# Reshaping a nanobody against a HalOD1 domain protein

The target is a HalOD1 output domain-containing protein from Halomicrobium, possibly just one domain of it: MSFNHGIYVLDGDDGDEWVTPRPVDEVVVDAVAASTDLERGDLDAIDAYADLDEVAAVVADGDRESVTFPVEGHEVTLTREGDVSVA

The binder is a nanobody that starts as: QVQLVESGGGLVQAGGSLRLSCAASGSTFPIWAMGWYRQAPGKQRDFLAVIIRNGYAKYADSVKGRFTISRDNAKNTAYLQMNSLKVEDTAVYYCAAILNDPDLPIYWGQGTQVTVSS

Folding the sequences together gives this model.
């Protein structure tokens, strides 16, 4: 899979639909694009910005509560719950 | 091929409790997400709860505070503890599983009947 590092988060509403797994790359890109003037074409894959082992320790293994890494001048925090905040 | 087997359903009086189990077989790795749906006669399946391998869980608003989902990764088994049961909780309860690939289908169990009498 060309954009898939095998690391997923839950994404979905509390509605009557099953929660869909989303690649962590997509979740981070969407959060940065939603919170900044950056567009999807301005961003690289998450492994350019973060250590994938640390990302997996948060969202896949649950060993850590969060991980923070820089994305094109913004501080991005990803939590065990799959929430992304951009500063 | 993954197979899911639910157990623990049955008849219970309102206000009572049941614990459902869902055992997954046919996978050499822990299932990424396991969850529970229910379907009452003539209705669509309703989402209840999901838990991922890292232990994070989400619940439908209708069952928050009454139902608790948990899992045992070593056994590839999910559990649904249902407390303060109401007659409207009567349904067939289905286990569901998602592997760590969004292009794969959702796997469903056969269902187990839960009947809550007043």
């Amino acid at each position: 899979m060309s954009f898939n590092h095998g690391i997923y988060v839950l994404d979905g509403d509390d509605g009557d639909e099953w929660v869909t797994p989303r690649p962590v790359d997509e979740v981070v890109v969407d959060a940065v694009a939603a919170s900044t003037d950056l567009e999807r074409g301005d961003l690289d894959a998450i492994d350019a910005y973060a250590d994938l082992d640390e990302v997996a320790a948060v969202v896949a293994d649950g060993d850590r509560e969060s991980v923070t890494f820089p994305v094109e001048g913004h501080e991005v925090t990803l939590t065990r719950e799959g929430d992304v905040s951009v500063a | 091929q993954v197979q899911l087997v639910e157990s623990g359903g049955g008849l219970v009086q309102a206000g009572g409790s049941l614990r459902l189990s869902c055992a997954a077989s046919g996978s050499t790795f822990p299932i990424w997400a396991m969850g529970w749906y229910r379907q009452a006669p003539g209705k669509q399946r309703d989402f209840l709860a999901v838990i991922i391998r890292n232990g994070y869980a989400k619940y439908a608003d209708s069952v928050k505070g009454r139902f608790t989902i948990s899992r045992d990764n070593a056994k590839n088994t999910a559990y649904l503890q249902m407390n303060s049961l109401k007659v409207e909780d009567t349904a067939v309860y289905y286990c569901a599983a998602i592997l760590n690939d969004p292009d794969l289908p959702i796997y469903w169990g056969q269902g187990t009947q839960v009947t809550v009498s007043s």

The site spans the target's strand residues Y8, V9, L10 and P21, an acidic loop around D14, and a helical patch at V59 to D61, along with R80 and E81. At the start, binder W32 in CDR1 rests on the strands, CDR2 reaches target L10 and the helical patch, and CDR3 meets target Y8, W18 and P21.

All structures and outcomes here come from computation, not from experiments. Each round modifies the working design, the best so far. Numbering is sequential along each chain, and residues belong to the binder unless marked as the target's.

## 1. What do R53→S, K58→R and P102→E do?

Result: Computed binding goes up, and all three enter the working design.

In CDR2, R53 only grazes target A60, whereas S53 hydrogen-bonds to its backbone, as neighboring N54 now does too. R58 keeps the lysine's contacts with target L10 and G12, adding packing on target G15 and a bond to the target D11 backbone. Arginine's branched tip plausibly suits a run of backbone carbonyls. In CDR3, E102 gives up the proline's contact with target Y8. The credit cannot be assigned to any one substitution.

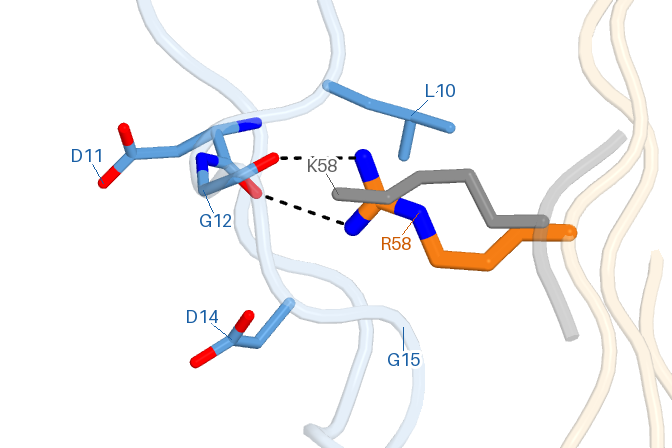
K58→R, with the old side chain gray, the new one orange, and target L10, D11, G12, D14 and G15 blue. Here and below, any dashes link polar atoms that lie close in one sampled model; the text follows the consensus of the predictions, so the two can differ.

## 2. How do G55→P and N100→H fare?

Result: The pair ranks lower and is dropped.

G55 in CDR2 sits at the edge of target R80, while N100 in CDR3 bonds to the target G6 backbone and leans on target Y8. The variant cannot be placed reliably, so its contacts are unknown. Proline may strain the loop, or histidine may miss asparagine's bond.

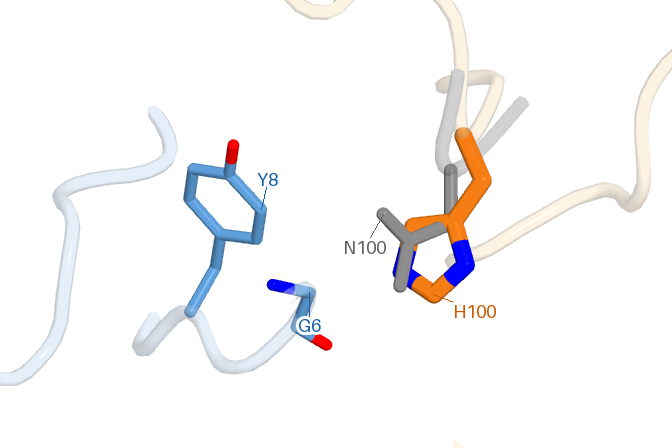
N100→H beside target G6 and Y8.

## 3. What about V50→L, Y59→R and L104→Y?

Result: This is a large predicted loss.

In the working design, V50 touches target V19, Y59 skims target G15, and L104 in CDR3 lies against target Y8 and P21. No dependable pose emerges for the variant. Larger side chains at 50 and 104 could crowd these hydrophobic contacts.

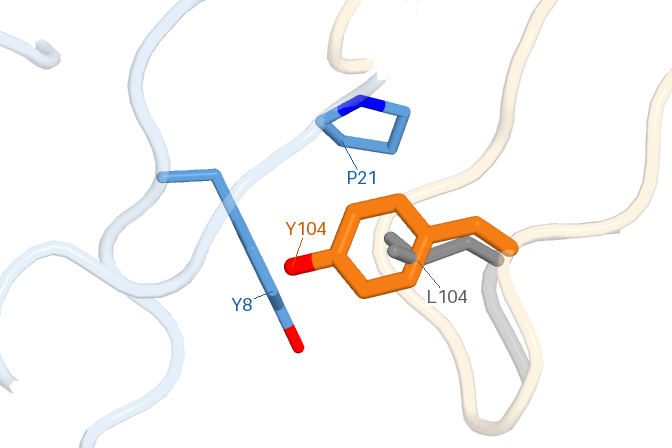
L104→Y laid onto the earlier pose, with target Y8 and P21.

## 4. What does Y59→R do alone?

Result: The calculation disfavors it.

Y59, in CDR2, hardly reaches target G15, and arginine finds no lasting partner, so contacts do not explain the loss. The steeper fall in round 3 suggests that V50→L or L104→Y adds its own cost.

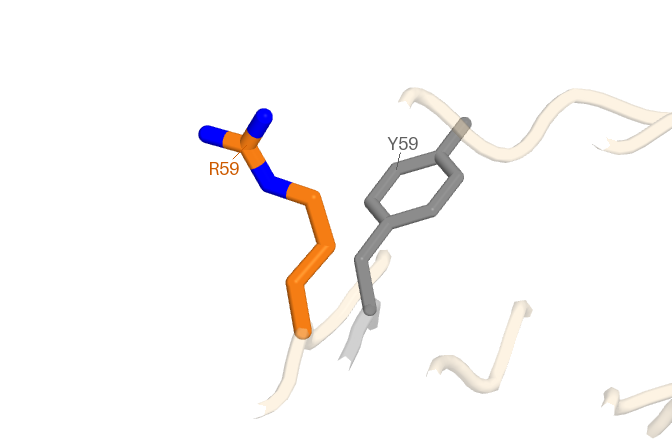
Y59→R, with no target residue close enough to draw.

## 5. Do Y56→M and R58→T change the ranking?

Result: It stays about level, and the working design stands.

M56 keeps the tyrosine's contact with target E81 but not with target L10. The short T58 loses arginine's bonds to the target D11 and G12 backbone, only brushing target L10 and G12. Why this thinner interface holds its rank is unclear.

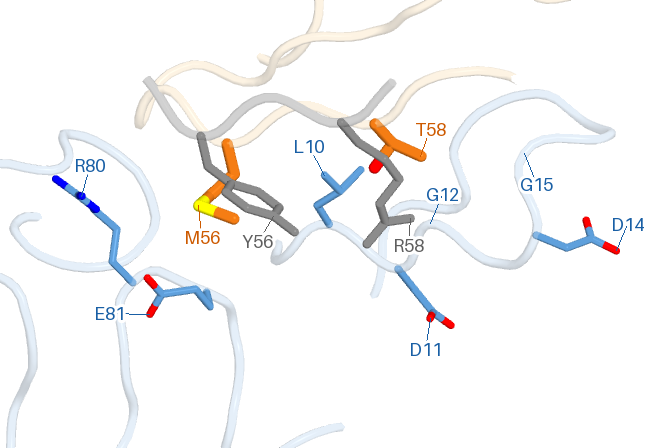
R58→T and Y56→M amid target L10, D11, G12, R80 and E81.

## 6. What follows from R58→Q and L104→G?

Result: Computed binding drops sharply.

The variant's placement is uncertain. Glutamine has fewer hydrogen-bond donors for the target's acidic loop, and glycine removes the side chain covering target Y8 and P21. Since round 5 tolerates losing R58, L104→G is the likelier cause, though it is not isolated.

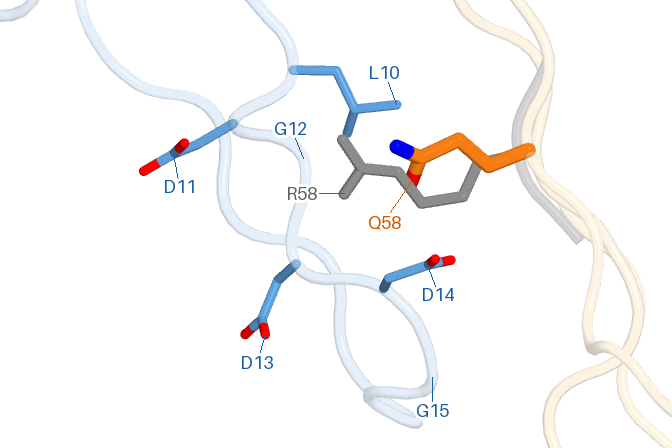
R58→Q beside target L10 through G15.

## 7. What happens with G35→M?

Result: The calculation favors it, and M35 joins the working design.

Glycine at this CDR1 position makes no lasting contact. Methionine reaches target V19, and framework F47 now meets that valine too, while Y37 lets go of target W18. The flexible, nonpolar chain probably fills a gap beside the valine.

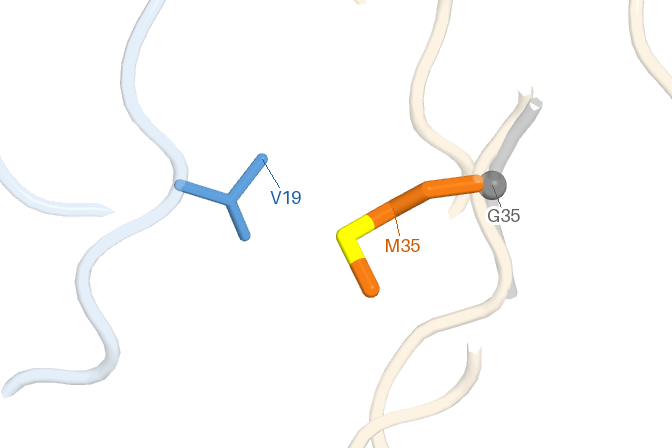
G35→M next to target V19.

## 8. How do M35→W, V50→T and I98→M compare?

Result: They rank lower, so M35, V50 and I98 stay.

All three original residues touch target V19. W35 and T50 still do, with W35 adding target W18 and a bond to the target E17 backbone, while M98 moves to target P21. Other contacts come and go: I52 gains target V19, F47 loses it, and N54 loses a bond to target V58. Tryptophan's bulk or threonine's polarity may disturb the hydrophobic cluster.

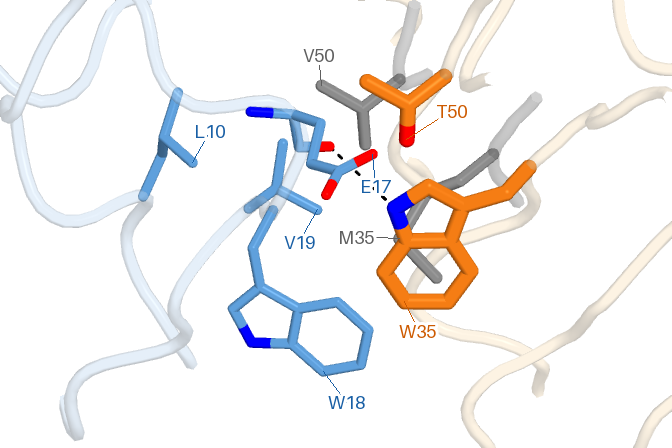
M35→W and V50→T with target L10, E17, W18 and V19.

## 9. Where do S53→Y, Y59→H and N100→L lead?

Result: Computed binding goes down.

Y53 loses serine's bond to the target A60 backbone, and N54 loses its bonds to target V58 and A60. L100 still touches target Y8, but its nonpolar side chain cannot bond to target G6. H59 gains only a glancing contact with target G15. The missing hydrogen bonds are a plausible cause.

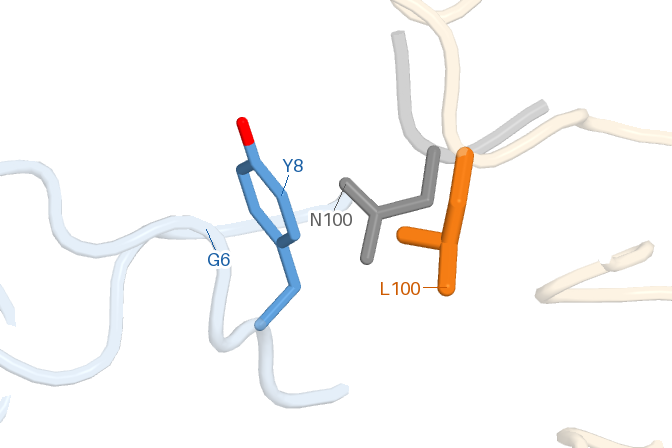
N100→L near target G6 and Y8.

## 10. What is the effect of S53→D, I98→F and L104→D?

Result: The trio is strongly disfavored.

The original residues contact target A60 (S53), V19 (I98), and Y8 and P21 (L104). Without a trustworthy new pose, explanations are tentative: the aspartates bring negative charge toward an acidic target, one at a hydrophobic contact, and phenylalanine may be too bulky.

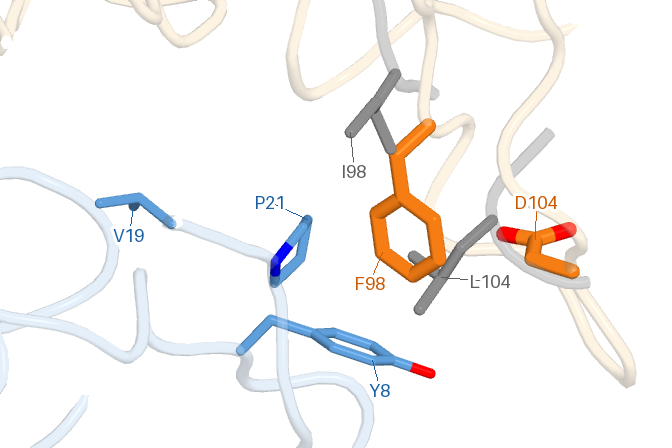
I98→F and L104→D with target Y8, V19 and P21.

## 11. How do S53→L and Y59→F rank?

Result: They rank far lower.

Leucine trades serine's hydrogen bond to target A60 for a faint touch. Position 59 has no stable contact with either ring. The lost bond is the visible suspect, but round 4 shows that position 59 can matter with little contact.

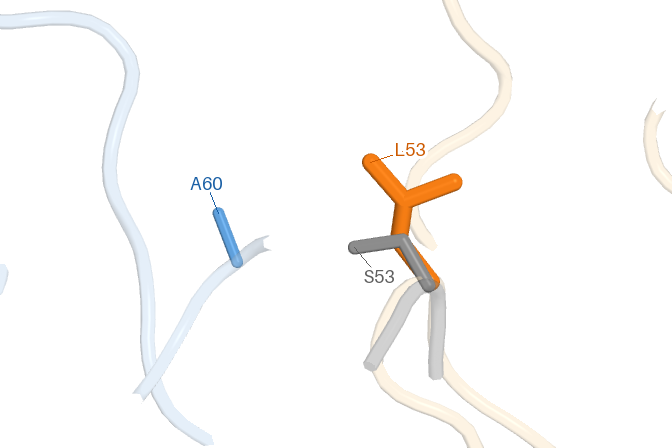
S53→L beside target A60.

## 12. What comes of S53→W and N54→I?

Result: The predicted loss is large.

S53 bonds to target A60, and the N54 side chain bonds to the backbone of target V58, V59 and R80. Isoleucine cannot make those side-chain bonds, and tryptophan may not fit where serine does. The variant yields no reliable pose to check this against.

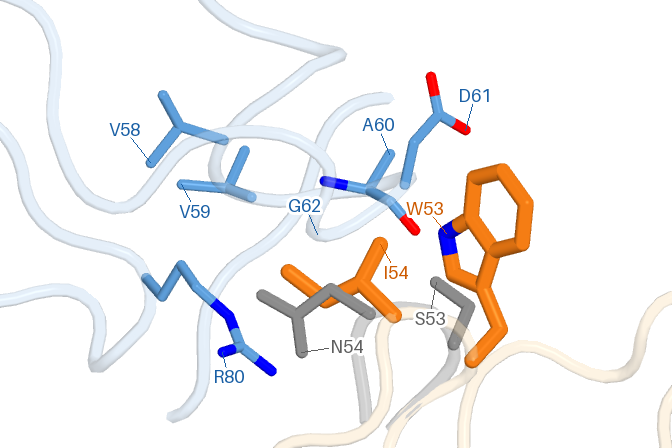
N54→I and S53→W laid onto the earlier pose, with target V58 through G62 and R80.

## 13. What do Y56→N and R58→S bring?

Result: Computed binding falls steeply.

N56 loses the tyrosine's packing against target L10 and E81. S58 barely reaches target L10 and drops arginine's bonds to the target D11 to D13 backbone, and the pose shifts. Methionine and threonine are tolerated here in round 5, on an earlier working design, so retaining some nonpolar bulk may matter.

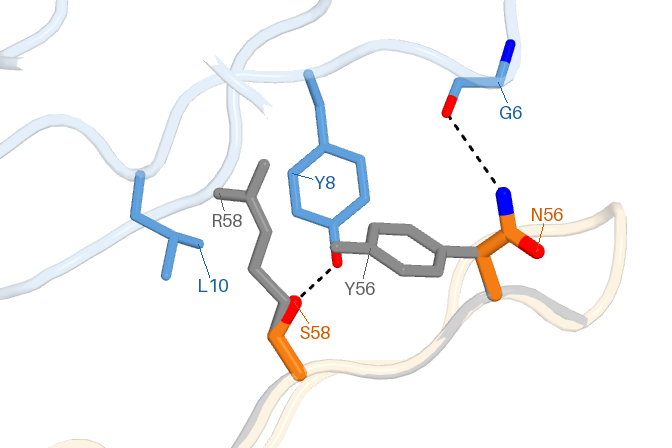
R58→S and Y56→N, with the old binder laid onto the new pose near target G6, Y8 and L10.

## 14. How does the calculation treat W32→L and I52→V?

Result: It disfavors them heavily.

W32 spans target Y8, V9, L10, V19 and P21, of which leucine keeps only Y8 and P21. V52 still touches target L10, but Y56 and R58 no longer pack there. The smaller side chains probably leave the hydrophobic strands poorly covered.

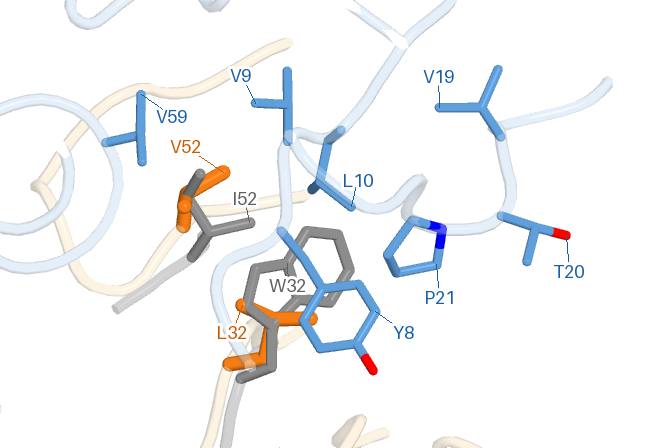
W32→L and I52→V with target Y8 to L10, V19 to P21, and V59.

## 15. What if W32→F, S53→Y and L104→G come together?

Result: The variant ranks far below the working design.

Its position on the target is unresolved. Phenylalanine and glycine shrink side chains that cover target Y8 and P21, while tyrosine replaces the serine bonded to target A60. Any of these could contribute.

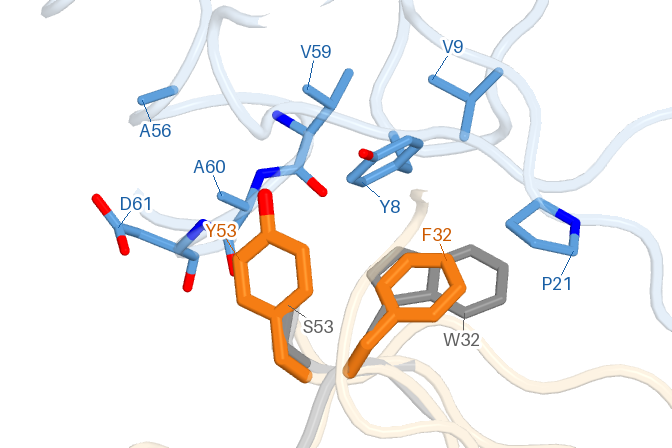
W32→F and S53→Y laid onto the earlier pose, with target Y8, V9, P21 and V59 to D61.

## 16. What do D101→T and I106→Q do?

Result: They bring a predicted gain, and both are kept.

Neither CDR3 position holds the target steadily beforehand. Afterward, T101 just grazes target Y8 and Q106 remains unengaged, while R58 adds packing against target G12 and D13. Removing a negative charge near an acidic target may help, but the direct contacts explain little.

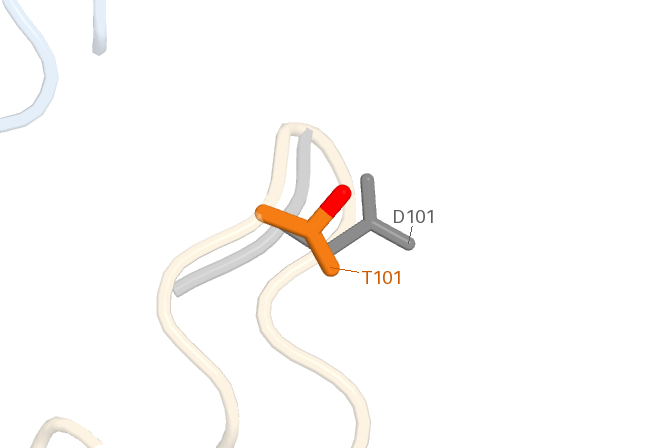
D101→T, with no target residue within drawing range.

## What does this target want?

The best design overall carries G35→M, R53→S, K58→R, D101→T, P102→E and I106→Q. It ranks far above the start, and its interface is predicted with moderate confidence.

Its sequence is: QVQLVESGGGLVQAGGSLRLSCAASGSTFPIWAMMWYRQAPGKQRDFLAVIISNGYARYADSVKGRFTISRDNAKNTAYLQMNSLKVEDTAVYYCAAILNTEDLPQYWGQGTQVTVSS

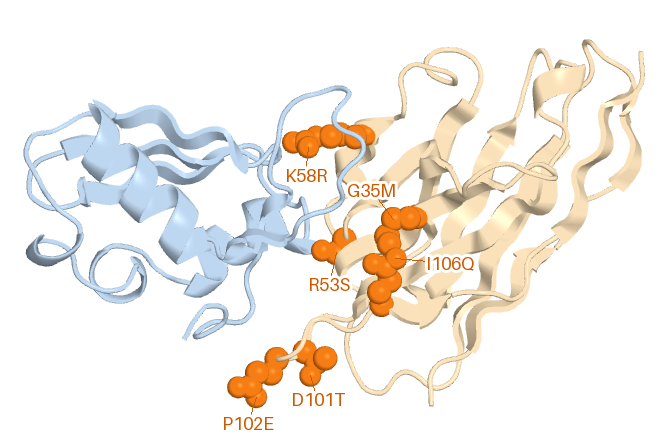
The final complex, with the target pale blue, the binder pale orange, and side chains that differ from the start as orange spheres.

The predictions favor hydrophobic cover over the target's strands and V19. That means a broad aromatic at 32, leucine at 104 against target Y8 and P21, and I52 and Y56 against target L10. Around target V19, they favor a flexible nonpolar M35 beside F47 and V50, and that methionine is the only gain traced to a single substitution.

They also favor polar side chains that bond to the target's backbone: a small S53 and an amide N54 at the helical patch, and N100 at target G6. R58 does the same along the acidic loop, although T58 paired with M56 ranks similarly. Framework K64 forms a salt bridge with target D14 in both the starting and final designs.

The predictions argue against bulky residues at 53, nonpolar ones at 54 or 100, shrinking W32, replacing L104, and short polar residues at both 56 and 58, though all of these lessons come from combined substitutions. They also favor leaving Y59 alone, despite its lack of steady target contact.